# Reshaping a nanobody against Arp2/3 complex subunit 3

A tryptophan on a helix is the landmark of this site on actin-related protein 2/3 complex subunit 3 from *Dictyostelium discoideum*. Every structure, gain, loss and tie described here is computed rather than measured.

Target: MVYHSQFNDESAGFRLVGNVPILPLKTTHKGPAPKGDANSVDIIDEALDLFKANILFRNFEVQGNGDRVLIYLTLYITKCLLKIAPMNKADAEKALFLIAQEQFSIPGESAFPLGGLVTVPNTRDAADTLRQYFTQLRLELGVRLCQRVYAVDPSKANKWWICFSKRKFLNKAL

Starting nanobody: EVQLVESGGGLVQPGGSLRLSCAASGFTVSDHPMAWYRQAPGKGRELVAGILDDSHINYADSVKGRFTISRDNAKNTLYLQMNSLRPEDTAVYYCAAFIPDEDELVLIEHWGQGTLVTVSS

Here is the predicted structure of the unmutated complex.
Amino acid sequence: MVYHSQFNDESAGFRLVGNVPILPLKTTHKGPAPKGDANSVDIIDEALDLFKANILFRNFEVQGNGDRVLIYLTLYITKCLLKIAPMNKADAEKALFLIAQEQFSIPGESAFPLGGLVTVPNTRDAADTLRQYFTQLRLELGVRLCQRVYAVDPSKANKWWICFSKRKFLNKAL
Amino acid sequence: EVQLVESGGGLVQPGGSLRLSCAASGFTVSDHPMAWYRQAPGKGRELVAGILDDSHINYADSVKGRFTISRDNAKNTLYLQMNSLRPEDTAVYYCAAFIPDEDELVLIEHWGQGTLVTVSS
């Protein structure tokens, strides 16, 4: 079985841009996400905790809007791992800060890999919000991924993370 | 050489039980993620149960509470205890293991041959 997002619960009333919920984040990075409670699990924690199981087990079916963010972050973790595999912690932190801010696709753009799963924004403001939200997600994920990958040895990426760097999730890549 | 050999499949009545075994060689079962998958006729292969490590065990919703994945390190064997079997559990069951290659950048999938479970009155 695959793990689904706790943020699929529509009763929580999260702001939606199309079918992407703008979920709370425990972050200092500027962006549209509400401030997450420091004592709670946010979507970044969830993506990192569920990554290995979800990428190993190839059957994933979207059950709610939170899963769409979880899928995006799962693909982004793979991109990060491929980048940082030969690096020490300091170099990895710098590299992930930079790739988080490189130009990337949003829904409706030809390179966006999740066409059909994520609604194309129908206004300039919606598109801007999604781009800001994805940037916020990418920046915070990069910080926390490095904390996990280099927890034991700051000079070498942990093999039980980087062994997933070439594994495809849903046959997609960012 | 990595090998996975499933056994324990067979014909069972609804409500019955079976225990599947997957004997592993060429690696240590406690050191690697492993899983049981199944494939019913005309359907794709789906996860039944996975063990990432002893603290992270996962079940498909359709089998939760009825099936138990476990491993015996002394025998280097993965198990699937299947209780309260239903006709929809009829499938070929496959054992899988996930082993990093020498470069540590690729996770190699190893699959057994499968064992058939038929649940029918």

Numbering is sequential along each chain, not an antibody scheme, and replaced residues are always the binder's. The starting design, the first running best, meets target Trp160 with CDR1 and CDR3, while CDR2 reaches the target's N-terminus.

## Tryptophan in place of Leu52, tyrosine in place of Asn58, glutamine in place of Glu104

Are these replacements bad news for binding? Yes, predicted binding suffers badly.

Leu52 originally rests against target Lys52, Asn58 hydrogen-bonds to target Met1's backbone, and Glu104 lies against target Lys159. The mutant has no reliable pose, so crowding by the new rings is only a guess.

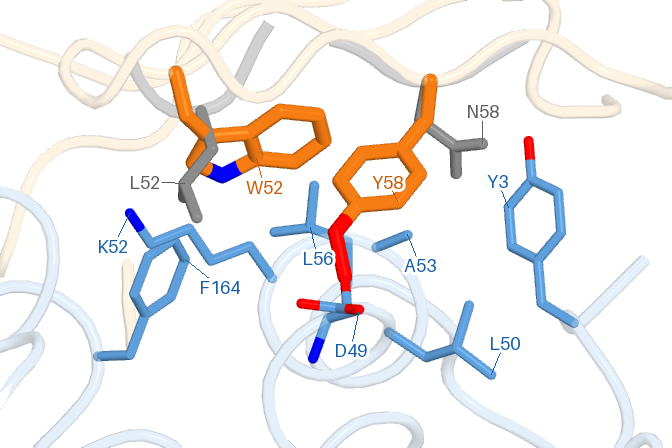
Tyr58 and Trp52 (orange) near target Tyr3, Lys52 and Phe164 (blue), with the old binder's side chains (gray) overlaid on the new pose. Here and below, any dashes link polar atoms that lie close in one sampled model; the text counts only contacts that most of the models share.

## Valine in place of Asn58, leucine in place of Pro100

Does this mutant at least match the running best? No, it is predicted to fall far short.

Val58 keeps target Tyr3 and adds Ala53, but loses the Met1 hydrogen bond. Leu100 trades target Cys163 for Lys159. The binder shifts, and its Leu107 loses a backbone hydrogen bond to target Cys163, which may contribute.

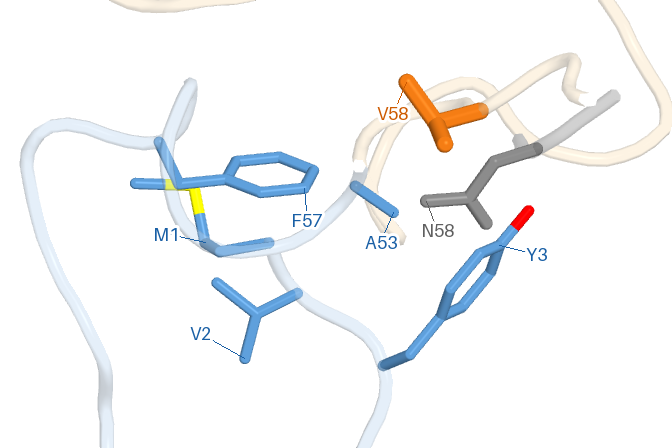
Valine in place of Asn58, near target Met1, Tyr3 and Ala53.

## Tryptophan in place of Phe98, aspartate in place of Leu105, tyrosine in place of Glu109

Do these replacements bring stronger binding? No, modelled binding weakens sharply.

Phe98 and Leu105 ordinarily cover target Leu56 and Ile162, while Glu109 pairs with target Arg167. No dependable pose emerges, but removing a salt bridge and putting charge beside isoleucine are plausible costs.

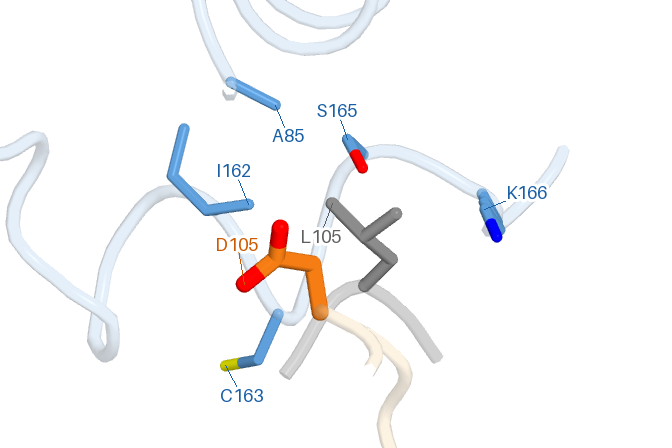
Aspartate in place of Leu105, near target Ile162 and Lys166.

## Tryptophan in place of Asp31, leucine in place of Gly50 and Tyr59

What is the verdict? Unfavourable, with much weaker predicted binding.

The original residues only graze target Trp160, Phe57 and Met1, respectively. The mutant cannot be placed confidently; perhaps position 50 lacks room for a side chain.

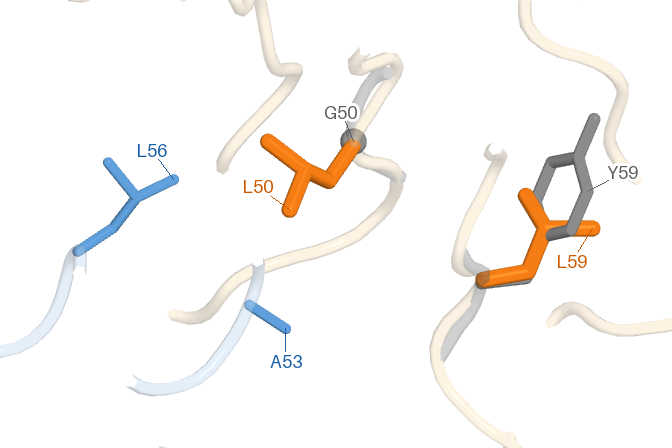
Leu50 and Leu59 near target Ala53 and Leu56, with the old binder overlaid on the new pose.

## Isoleucine in place of Gly50, tyrosine in place of Leu105, phenylalanine in place of Val106

Does this combination improve or worsen binding? It greatly worsens it in the model.

Gly50 starts beside target Phe57, Leu105 against target Ile162, and Val106 near target Cys163 and Lys166. All three grow, suggesting crowding, though no trustworthy pose confirms it.

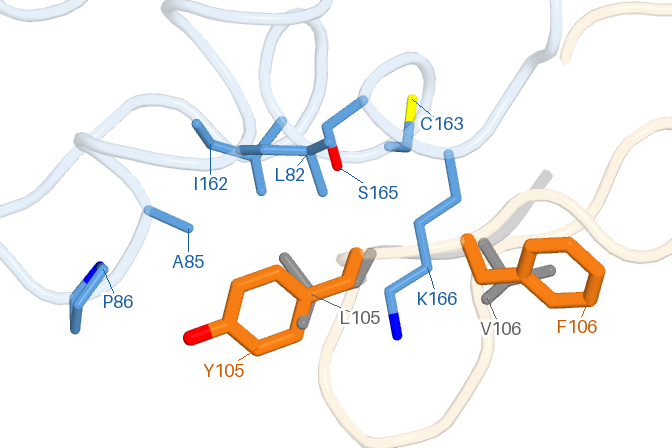
The Tyr105 and Phe106 replacements, near target Ile162, Cys163 and Lys166.

## Valine in place of Phe98, phenylalanine in place of Leu107

Is this pair bad news? Yes, computed binding drops steeply.

Phe98's ring leaves target Leu56, and a ring replaces the leucine fitted against target Cys163 and Phe164. The pose is uncertain, but both positions remain hydrophobic, so shape probably matters.

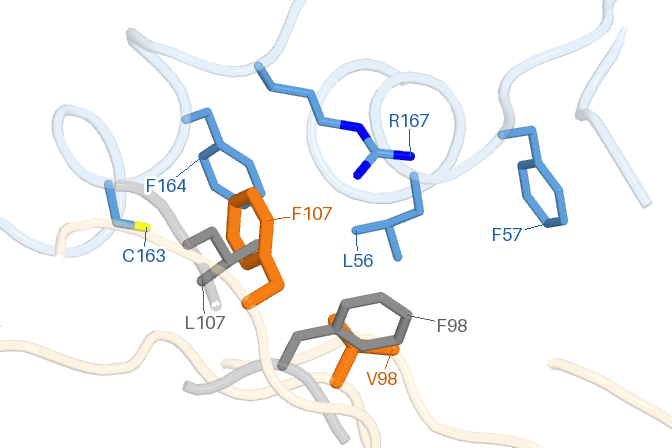
The Phe107 and Val98 replacements, near target Leu56, Cys163 and Phe164.

## Phenylalanine in place of His56, aspartate in place of Glu109

Does this mutant clear the bar of the running best? Yes, it is predicted to surpass it, and both replacements carry forward.

His56 has no steady partner, whereas Phe56 lies against target Tyr3, plausibly burying aromatic surface. The shorter Asp109 keeps the salt bridge to target Arg167, which now also hydrogen-bonds to binder Leu107's backbone. Either replacement could be responsible.

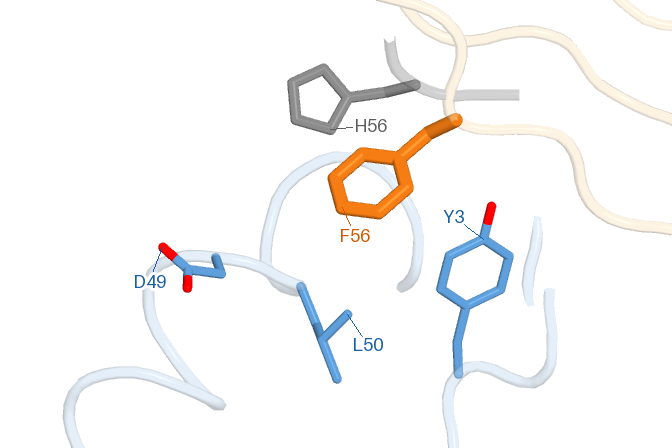
Phenylalanine in place of His56, near target Tyr3, Asp49 and Leu50.

## Asparagine in place of Asp53, methionine in place of Phe56, valine in place of Asn58

Does stronger binding result? Yes, predicted binding strengthens, making this the running best.

Uncharged Asn53 gains contact with target Trp160. Val58 exchanges target Tyr3 for Val2 and Phe57, the latter now also touching binder Leu52. Met56 loses target Tyr3 and only brushes Asp49 and Ala53. The added nonpolar packing may outweigh that loss.

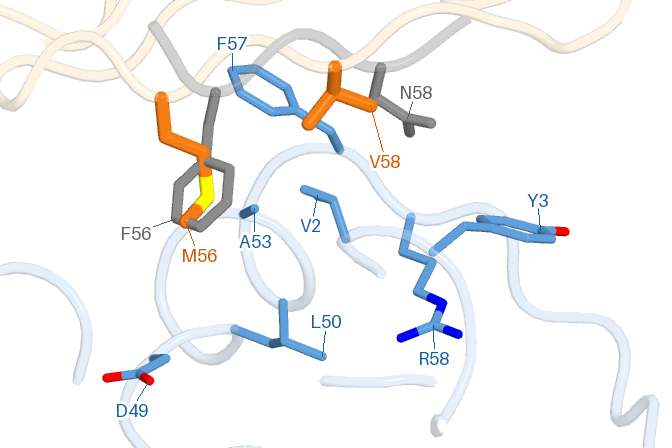
The Val58 and Met56 replacements, near target Val2, Tyr3 and Phe57.

## Tyrosine in place of Leu52, isoleucine in place of Asn53, alanine in place of Leu105

What is the verdict here? Unfavourable: expected binding is far weaker.

Tyr52 reaches target Phe164 but leaves Ala53 and Phe57, while Ile53 and Ala105 keep their predecessors' partners. CDR1 loses packing against target Trp160 and Phe57, perhaps displaced by the added bulk.

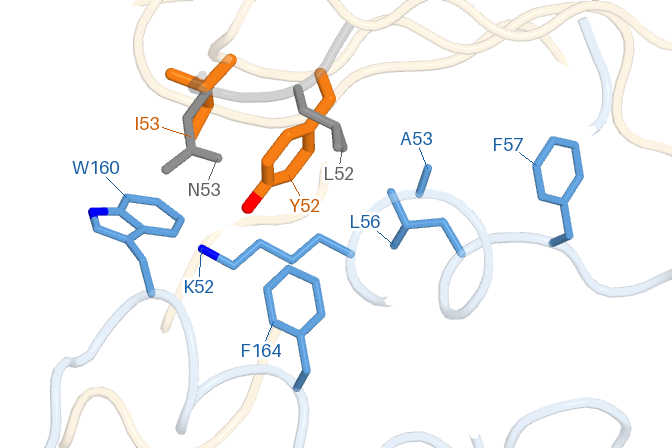
The Tyr52 and Ile53 replacements, near target Phe57, Trp160 and Phe164.

## Asparagine in place of His32 and Val58, glutamate in place of Asp109

Do these improve or worsen binding? They worsen predicted binding.

Asn58 hydrogen-bonds to target Met1 and Tyr3, and Glu109 adds a salt bridge to target Arg58. However, Asn32 scarcely reaches target Trp160, binder Leu52 leaves target Phe57, and binder Glu104 loses target Lys159. New polar bonds must compete with water and may not repay those losses.

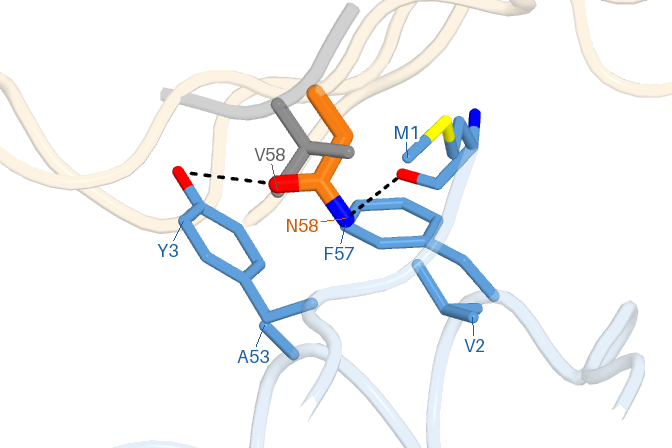
Asparagine in place of Val58, near target Met1, Tyr3 and Phe57.

## Phenylalanine in place of Met56, leucine in place of Pro100, glutamate in place of Asp103

Is this mutant bad news? No, good news: modelled binding rises, and all three replacements stay.

Phe56 settles against target Ala53. Leu100 extends proline's contact with target Trp160 to Lys159 and Cys163, while Glu103 has no steady partner. The salt bridge to target Lys159 passes from binder Glu104 to Glu102. Broader hydrophobic coverage may offset binder Leu107's lost backbone bond to target Cys163.

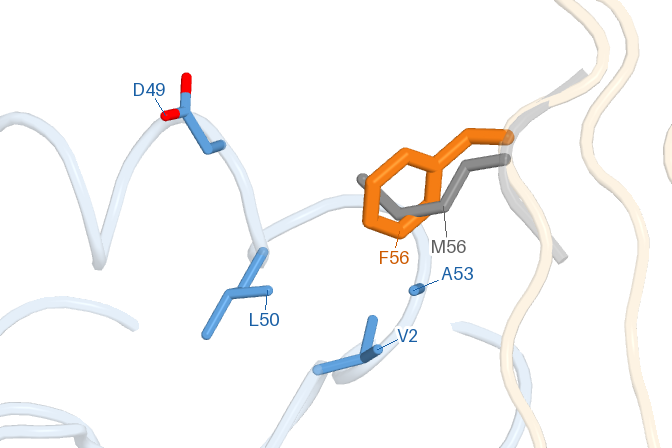
Phenylalanine in place of Met56, near target Val2, Leu50 and Ala53.

## Tyrosine in place of Phe98, proline in place of Leu100 and Leu105

Is this at least as good as the running best? No, it is predicted to be far worse.

Tyr98 adds target Arg167 and Pro105 keeps target Ile162, but Pro100 retains only target Trp160, which binder Asn53 no longer touches. Reduced packing or a stiffened CDR3 could be responsible.

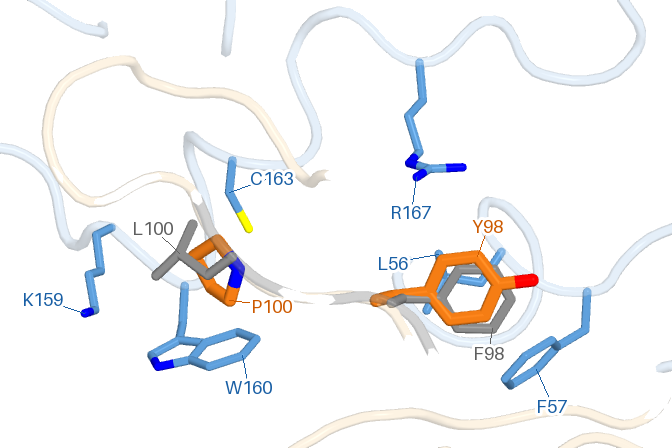
The Tyr98 and Pro100 replacements, near target Leu56, Trp160 and Arg167.

## Phenylalanine in place of His32, tyrosine in place of Phe56, leucine in place of Ile99

Do these bring stronger binding? No; computed binding roughly matches the running best, which stays.

Phe32 keeps a ring against target Trp160, Tyr56 holds target Ala53 and adds Val2, and position 99 remains without a steady partner. These conservative replacements seem tolerated together.

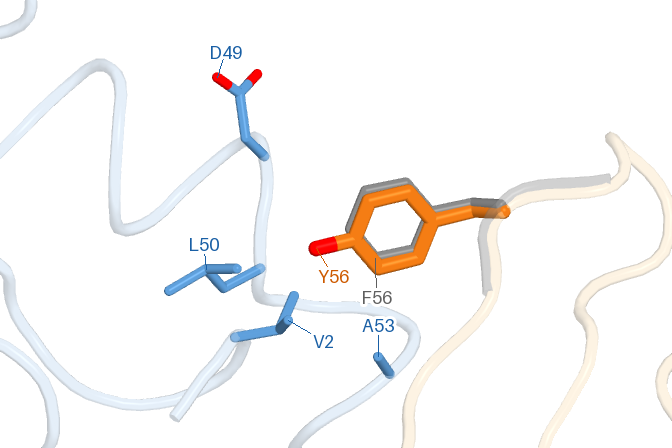
Tyrosine in place of Phe56, near target Val2 and Ala53.

## Asparagine in place of His32, glycine in place of Ser55, valine in place of Ile99

What is the verdict on this trio? Neutral: predicted binding is about unchanged, and none is kept.

Positions 55 and 99 make no lasting contact before or after. Asn32 largely releases target Trp160, so either that contact is dispensable or new contacts from binder Phe56 and Ile57 to target Tyr3 compensate.

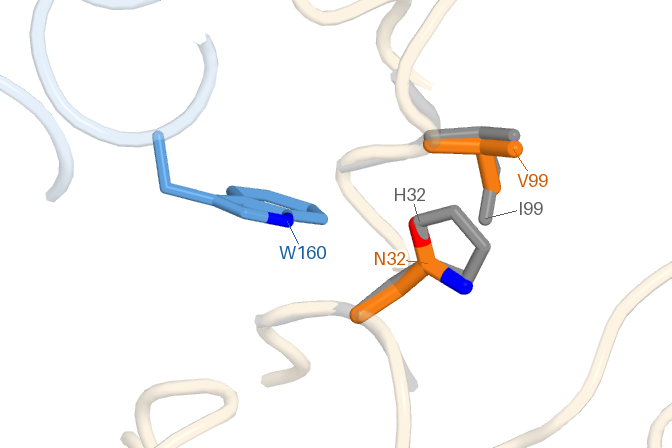
The Asn32 and Val99 replacements, with target Trp160.

## Valine in place of Gly50, tyrosine in place of Val58 and Leu100

Does binding improve or worsen? It worsens greatly in the model.

Val50 presses on target Ala53 and Leu56, Tyr58 leaves target Tyr3 and Phe57 for Val2, Asp49 and Ala53, and Tyr100 keeps leucine's partners. The binder shifts and its Pro33 and Ala35 lose their packing, suggesting that extra bulk pries CDR1 away.

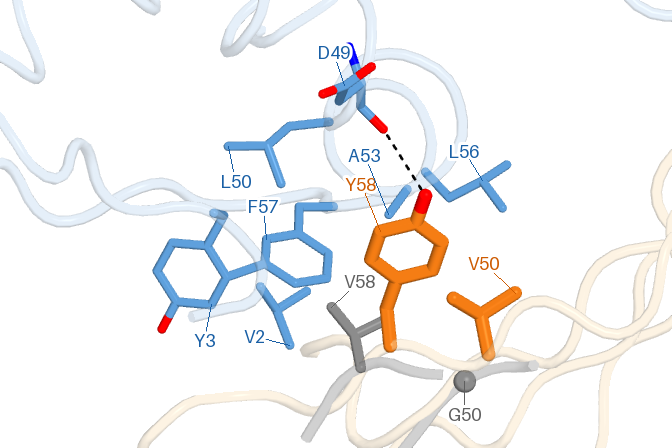
The Tyr58 and Val50 replacements, near target Asp49, Ala53 and Leu56.

## What this target wants

The overall best carries Asn53, Phe56, Val58, Leu100, Glu103 and Asp109. It has a confidently modelled interface and is predicted to bind far better than the start.

Final nanobody: EVQLVESGGGLVQPGGSLRLSCAASGFTVSDHPMAWYRQAPGKGRELVAGILNDSFIVYADSVKGRFTISRDNAKNTLYLQMNSLRPEDTAVYYCAAFILDEEELVLIDHWGQGTLVTVSS

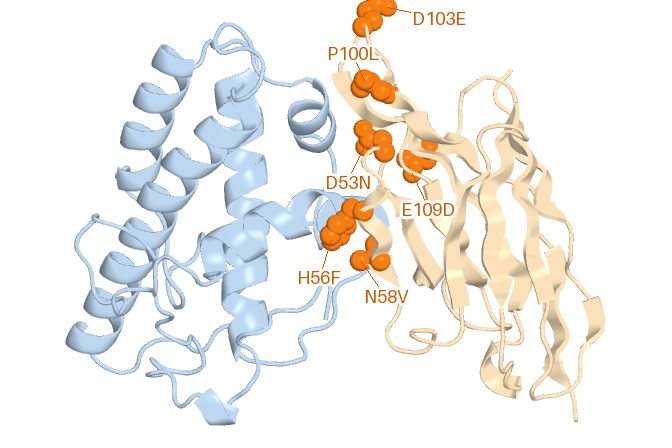
The final complex, with the target pale blue, the binder pale orange and the changed side chains as orange spheres.

The predictions favor close hydrophobic packing on two patches. Binder Pro33, Ala35, Leu47, Leu52, Val58 and Phe98 cover target Leu56 and Phe57, with phenylalanine or tyrosine at binder position 56 alongside. Binder Asn53, Leu100, Leu105 and Leu107, all uncharged, cover the helix bearing target Trp160. Acidic binder residues 102 and 109 pair with target Lys159 and Arg167.

They disfavor combinations that enlarge binder Gly50, put rings at 52 or 58, or alter Phe98, Leu105 or Leu107, although no replacement is tested alone. Context matters too: Val58 and Leu100 together sharply weaken predicted binding in the starting design, yet both belong to the best one.